User: The target is the tRNA threonylcarbamoyladenosine biosynthesis protein TsaE from Metamycoplasma hyosynoviae.

Target sequence: MKFTFAYNEKLGVLVNYLLNIPNLQAILLNGELGSGKTTLAKAIAKQLGVKENVVSPTFNSILIYDKLVHIDAYKMVGDLFPYEEYFEDKLVIVEWANRITHSFTNYVEIDVYIEDGRHIFEIKKEVS

Starting minibinder: QPALLIIVVSKNATNPEAQRKRELLKRLAQERGIPYRLIEHDGPAGVDPLAEYTDEEIDAFLDELQ

This is the structural model for those sequences.
Amino acid sequence: MKFTFAYNEKLGVLVNYLLNIPNLQAILLNGELGSGKTTLAKAIAKQLGVKENVVSPTFNSILIYDKLVHIDAYKMVGDLFPYEEYFEDKLVIVEWANRITHSFTNYVEIDVYIEDGRHIFEIKKEVS
Amino acid sequence: QPALLIIVVSKNATNPEAQRKRELLKRLAQERGIPYRLIEHDGPAGVDPLAEYTDEEIDAFLDELQ
């Protein structure tokens, strides 16, 4: 399933789709720098009511918010298991998710890329 | 600002410059009231996540979180 957006188009259709998936634990994002991963993370955070400025994580960081965990896995190694205590009752967004393994039972994996000047969000897996 | 900032590093990245940057990050987070935790893993050292960033870049990241 593909969602296609023009430059600067609001991502509301995709965000509504994702947040209506029952029992969703994680959204796993893969794509090159500037493809739209953080833009989607910001839009999801806004819909969840996160008031803080959601920024691109760096330094192998895990940013914990009230309803959201935002992870940069670009230089991470191994599995997300050691950090699972911080995920309870929160949606987890993982950028560069192909760099790390996980044990989420309910998740969506999205490839994010640019095609013909448009941002493509391609759902590769929907696991429940 | 987030409720908690977690930085993940290798136990095997023990050089003095890496340790200095970890202490800098801890101090800068504390000065801003950003709750902070360092988590060490047993895996290979790899590239220390802080080694590629200047002190100014680390400072700027923490400013962006506020």

Reply: All structures and outcomes here are computed predictions, and none is confirmed by experiment.

User: What do the binder mutations D42E and P44E do in the first round?

Reply: Predicted affinity stays about level, so the starting sequence remains the working design. Neither loop residue has a steady target contact beforehand. Afterward, E42 still has none and E44 only grazes target V77.

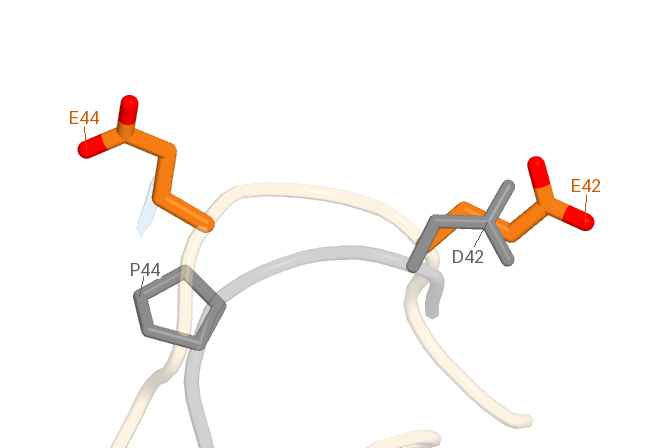
D42E and P44E, with old side chains gray and new ones orange; target residues, blue in close-ups, are too distant to appear here. Only one of the repeated predictions is pictured each time, with dashes for its possible hydrogen bonds; the text follows the consensus of the predictions, so the two can differ.

User: What about I7V with R37A?

Reply: Affinity is expected to hold steady, and neither is kept. In the binder's first strand, I7 rests against target S61, while the smaller valine brushes F59, N60 and S61. In the second strand, alanine removes R37's hydrogen bond to target Y86, suggesting that this bond is dispensable.

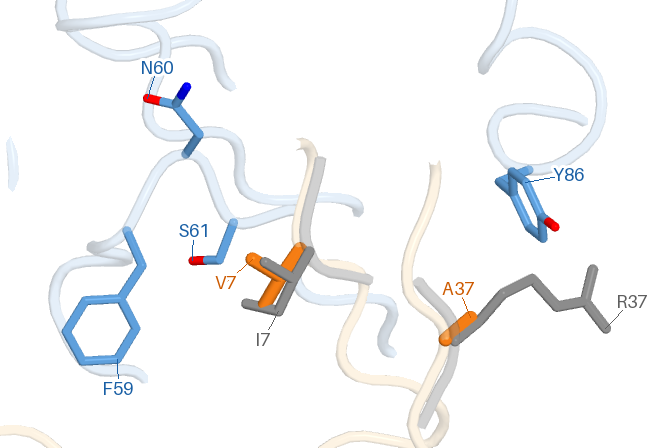
I7V and R37A with target F59, N60, S61 and Y86.

User: And K26A with E64S?

Reply: Predicted affinity is essentially unchanged, so the working design stays. Binder position 26, in the first helix, has no steady target contact either way. In the second helix, E64 lies against target V55, whereas serine only skims N53 and V55, so that packing seems to matter little.

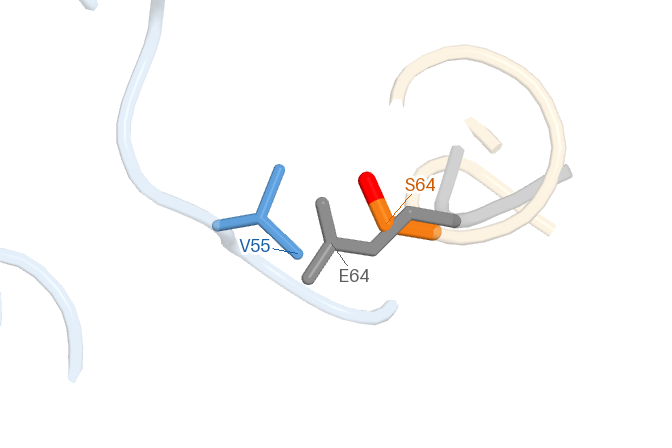
E64S beside target V55.

User: How do L4W and R37F fare?

Reply: Predicted affinity falls sharply, and both are dropped. Binder W4 retains leucine's backbone hydrogen bond and packing with target I64 but loses Y86, as does binder F37. Binder P2 also leaves target Y65, and binder A3 loses its backbone bond to I64. The bulky tryptophan may unsettle the start of the strand, though the mutations cannot be separated.

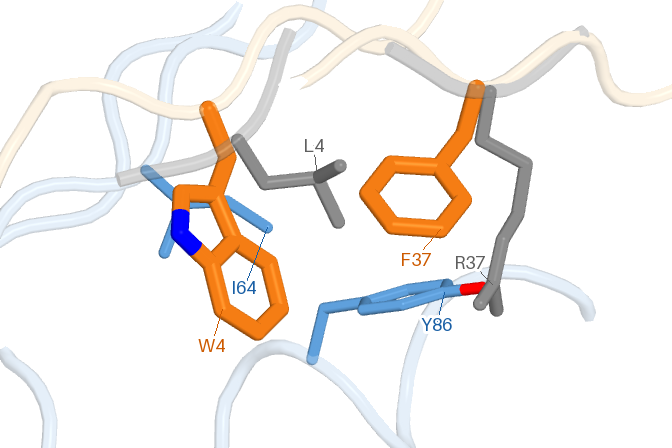
L4W and R37F with target I64 and Y86.

User: What happens with I6M and E64T?

Reply: The pair is expected to reduce affinity and is set aside. In the binder's first strand, M6 keeps isoleucine's backbone bond to target I62 and its packing against I62, I64 and Y86, while binder V8 gains contact with I62. Threonine loosens the contact with target V55, much as the tolerated serine does. These contacts do not explain the decline.

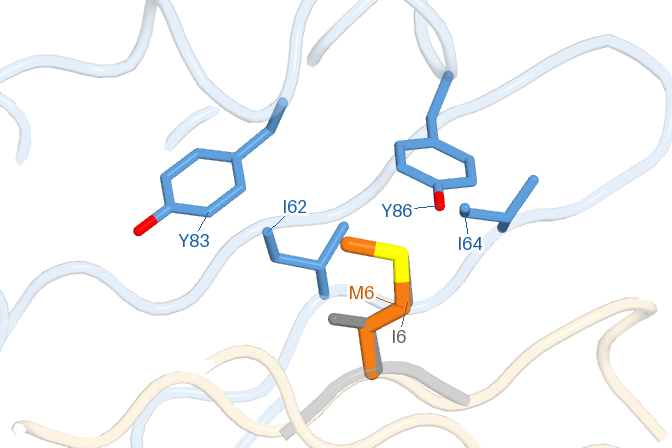
I6M among target I62, I64, Y83 and Y86.

User: What does a round with I7Y and L65G give?

Reply: A large fall in predicted affinity, so neither is carried forward. Tyrosine shifts binder position 7 from target S61 to F59, and binder V8 gains target I62. Near the end of the second helix, glycine gives up leucine's hydrophobic contact with target L63 and only grazes N53 and V55. Losing that side chain is a plausible cost, but the tyrosine may contribute.

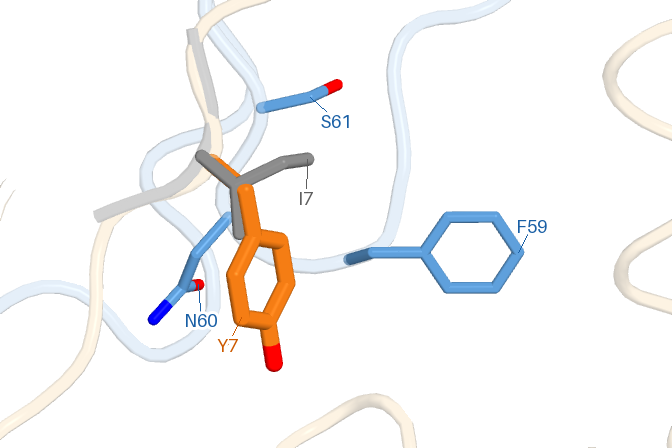
I7Y near target F59, N60 and S61.

User: How about L4K and V8I?

Reply: Predicted affinity hardly moves, and the working design stands. Binder K4 keeps the backbone bond to target I64 and trades leucine's packing against I64 and Y86 for a salt bridge to target E52, another bond to I64's backbone and contact with Y65. Binder I8 preserves valine's backbone bond to target N60 and contact with Y83, adding I62 and M76.

Elsewhere, binder I7 gains target F59 and binder F61 gains target L63, while binder P2 and A3 lose their contacts. Gains and losses may cancel.

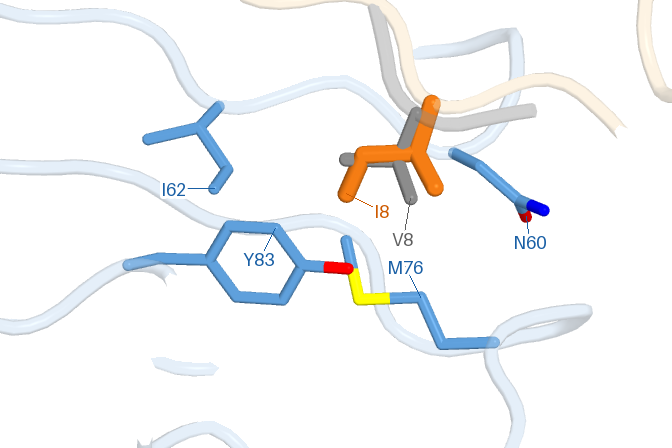
V8I with target N60, I62, M76 and Y83.

User: What follows from L50R and F61P?

Reply: They are expected to reduce affinity greatly and are discarded. In the binder's loop, R50 replaces leucine's packing against target F59 with a hydrogen bond to its backbone. Binder P61 still meets F59 but lacks phenylalanine's contact with target T58. Binder I7 and P49 lose target S61 and F59, respectively. Proline probably distorts the second helix, and both mutations may thin the hydrophobic cover around F59.

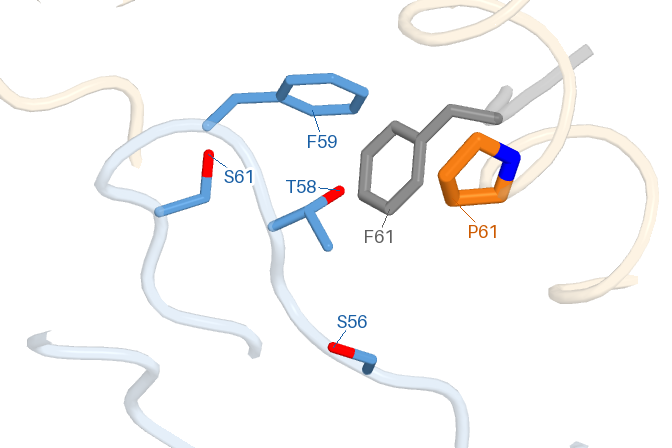
F61P beside target S56, T58, F59 and S61.

User: And E64P together with L65G?

Reply: Predicted affinity falls steeply, so the working design is unchanged. The binder's packing against target V55 and L63 disappears: P64 just brushes target N53, and G65 has no steady partner. Binder V47 does gain target K75. Proline and glycine both disfavor helices, so the helix end may fray as well as losing its leucine.

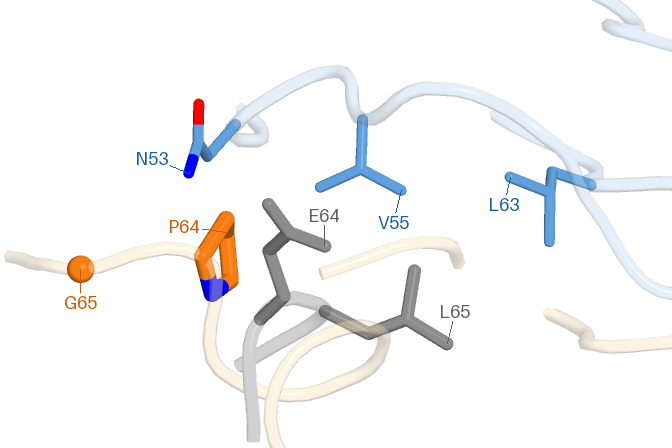
E64P and L65G with target N53, V55 and L63.

User: What do L5K and E52F do?

Reply: Affinity is predicted to fall substantially, and neither stays. Binder K5 keeps leucine's contact with target L63 and adds packing and a hydrogen bond with S61. In the binder's loop, F52 lies against target K75 but cannot form glutamate's salt bridge. Binder A3 takes over target Y65 from P2 and loses its backbone bond, while binder I7 leaves S61. Placing a charge beside a hydrophobic residue and removing a charge pair could each be costly.

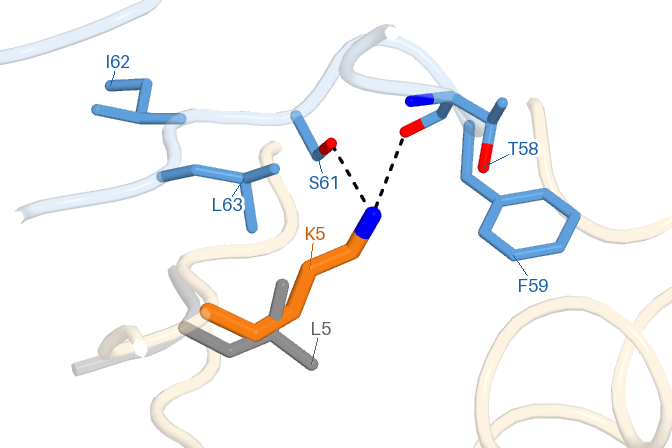
L5K with target T58, F59, S61, I62 and L63.

User: What if I6M comes with E64F?

Reply: Predicted affinity falls, and the pair is left behind. Binder F64 rests against target V55, as glutamate does. Binder M6 holds its backbone bond and contacts with target I62 and Y86 but loses I64, while binder V8 gains I62. Two declines with I6M hint that branched isoleucine fits better than flexible methionine, although neither round isolates it.

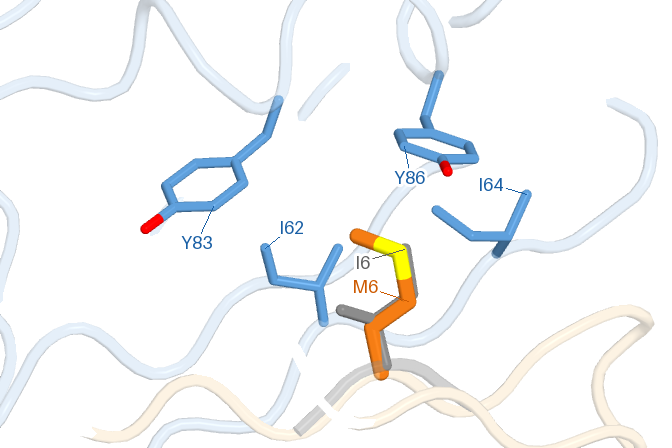
I6M alongside target I62, I64, Y83 and Y86.

User: How does V8H with Y53F turn out?

Reply: This combination is expected to reduce affinity and is not adopted. Binder H8 touches target M76 and Y83 and hydrogen bonds to Y83, but loses valine's backbone bond to N60. In the binder's loop, F53 still meets target F59 but lacks the hydroxyl for tyrosine's bond to T58. Either lost bond could matter, despite added packing between binder E52 and target K75.

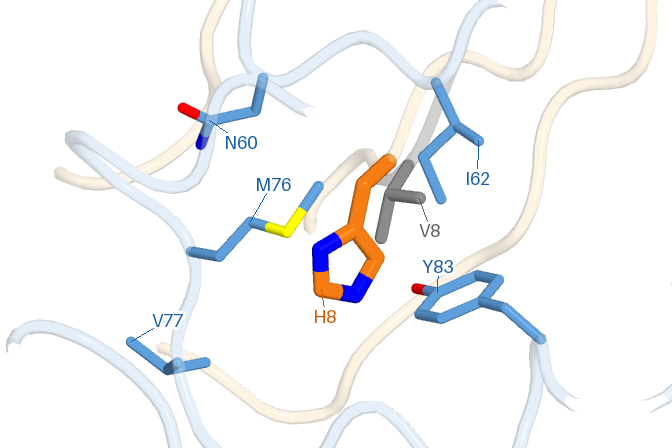
V8H among target N60, I62, M76, V77 and Y83.

User: What about I6N and F61M?

Reply: Predicted affinity falls a long way, and both are rejected. No reliable bound arrangement emerges, so the new contacts are unknown. Binder I6 normally sits among target I62, I64 and Y86, a patch likely to suit polar asparagine poorly. Methionine also removes the binder ring that lies against target T58 and F59.

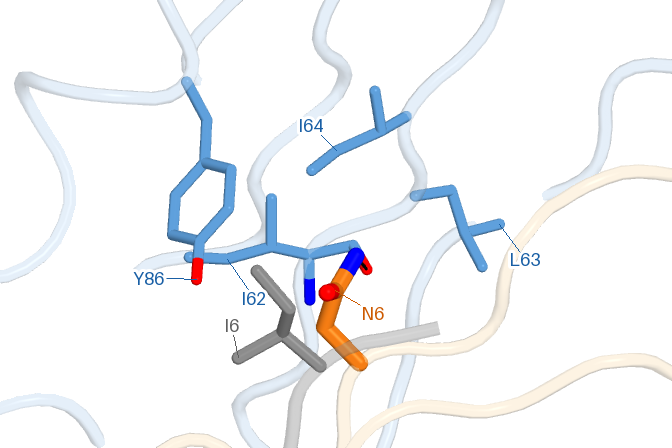
I6N with target I62, L63, I64 and Y86.

User: And P2W with V8F?

Reply: The pair is expected to reduce affinity sharply, so the working design stays. Near the binder's N-terminus, W2 exchanges proline's contact with target Y65 for a backbone hydrogen bond to target E52. Binder F8 reaches target N60, I62 and M76 as well as Y83, but loses the backbone bond to N60, and binder I7 loses target S61. As with histidine, a ring here may pry the paired strands apart.

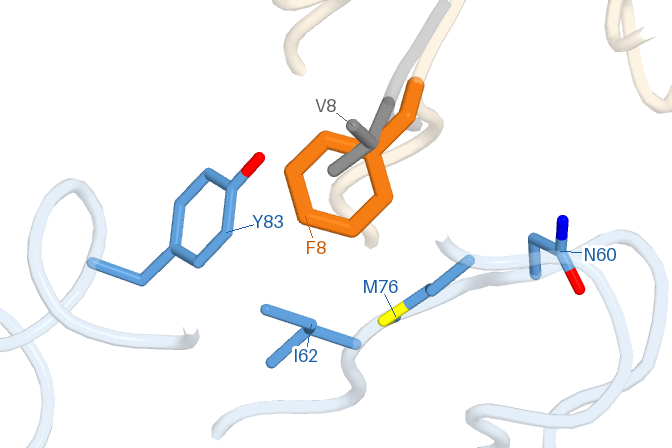
V8F beside target N60, I62, M76 and Y83.

User: What comes of I7V and P49A?

Reply: Predicted affinity rises, and this becomes the working design. Binder V7 settles against target F59 instead of S61, while A49 keeps proline's loop contacts with F59 and N60. Binder V47 and E52 gain packing against target V77 and K75, respectively, so the loop may seat better. Since I7V with R37A leaves predicted affinity level, valine alone cannot be credited.

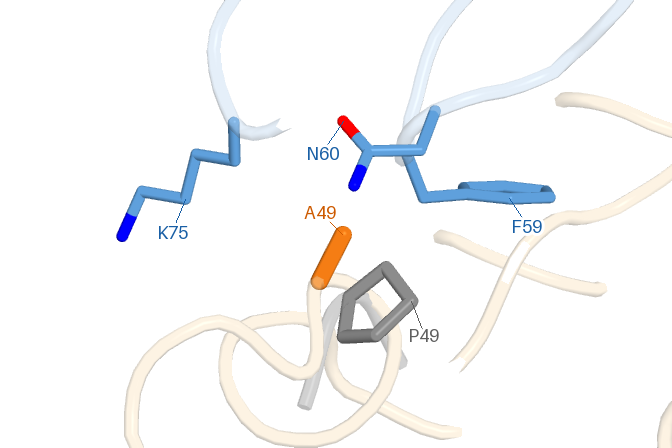
P49A near target F59, N60 and K75.

User: From there, what do V47K and A49P do?

Reply: They are expected to enhance affinity, and both enter the working design. Binder position 49 returns to proline, still touching target F59 and N60. Binder K47 keeps valine's contact with target V77 and adds K75, though it sits near the like charge of target R99. Binder H41 and G46 gain hydrogen bonds to K75, and binder V8 gains another to N60. These bonds may outweigh any repulsion.

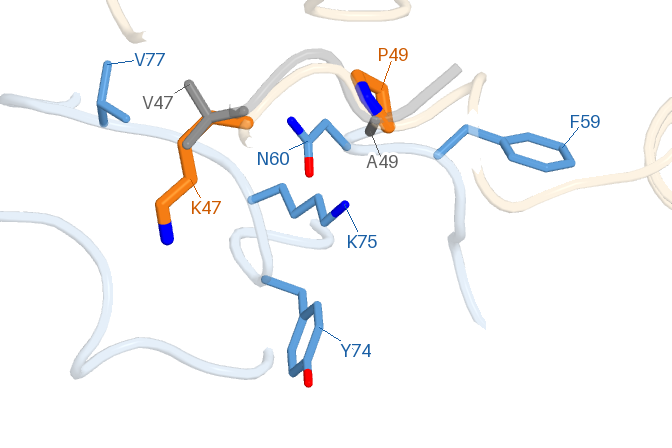
V47K and A49P with target F59, N60, Y74, K75 and V77.

User: How do D42E and G43L fare?

Reply: Predicted affinity falls heavily, and neither is kept. Binder position 42 still has no steady partner, while L43 rests against target V77, which glycine only grazes. However, binder V8 loses target M76 and its added bond to N60, and binder H41 loses its bond to target K75. The loop may need glycine's flexibility, especially as D42E is tolerated in the first round.

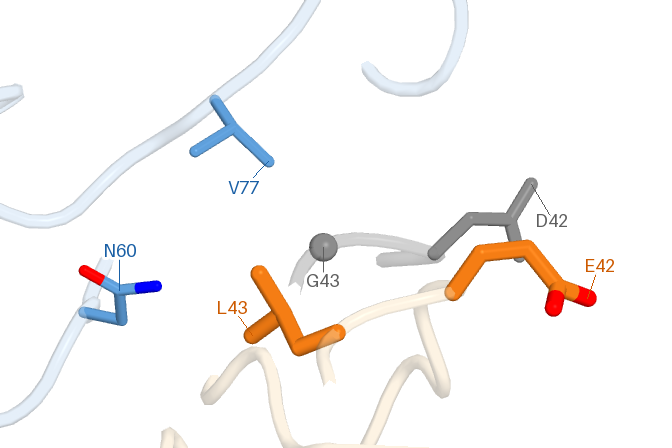
G43L and D42E with target N60 and V77.

User: Which design is best overall?

Reply: The one carrying I7V and V47K, with P49 restored. Its predicted affinity is far above the starting design's, and its interface is modelled with confidence.

Final sequence: QPALLIVVVSKNATNPEAQRKRELLKRLAQERGIPYRLIEHDGPAGKDPLAEYTDEEIDAFLDELQ

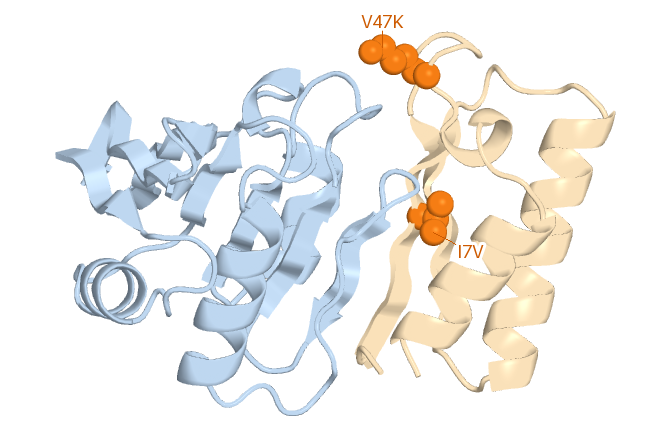
The final complex, with the target pale blue, the binder pale orange and the side chains changed by I7V and V47K as orange spheres.

User: What does this target want from a binder?

Reply: The predictions favor a strand whose backbone pairs with target N60, I62 and I64 through binder positions 3, 4, 6 and 8. Its preferred side chains are aliphatic: L4 and I6 toward target I64 and Y86, L5 toward L63, V7 toward F59, and valine or isoleucine at 8 toward M76 and Y83.

They also favor a hydrophobic pocket around target F59, built from binder P49, L50, Y53, I58 and F61, with binder L65 covering target L63. Polar contacts complete the site: binder Y53 bonds to target T58, and binder H41, G46 and acidic E52 engage target K75, with the long side chain of binder K47 alongside.

Because mutations come in pairs, individual blame is uncertain. Still, the predictions disfavor designs with aromatic residues in the first strand, methionine or asparagine at 6, lysine at 5 combined with loss of the acid at 52, proline or glycine in the second helix, or leucine in place of G43. Extra side-chain contact appears to be a poor trade when it costs backbone hydrogen bonds.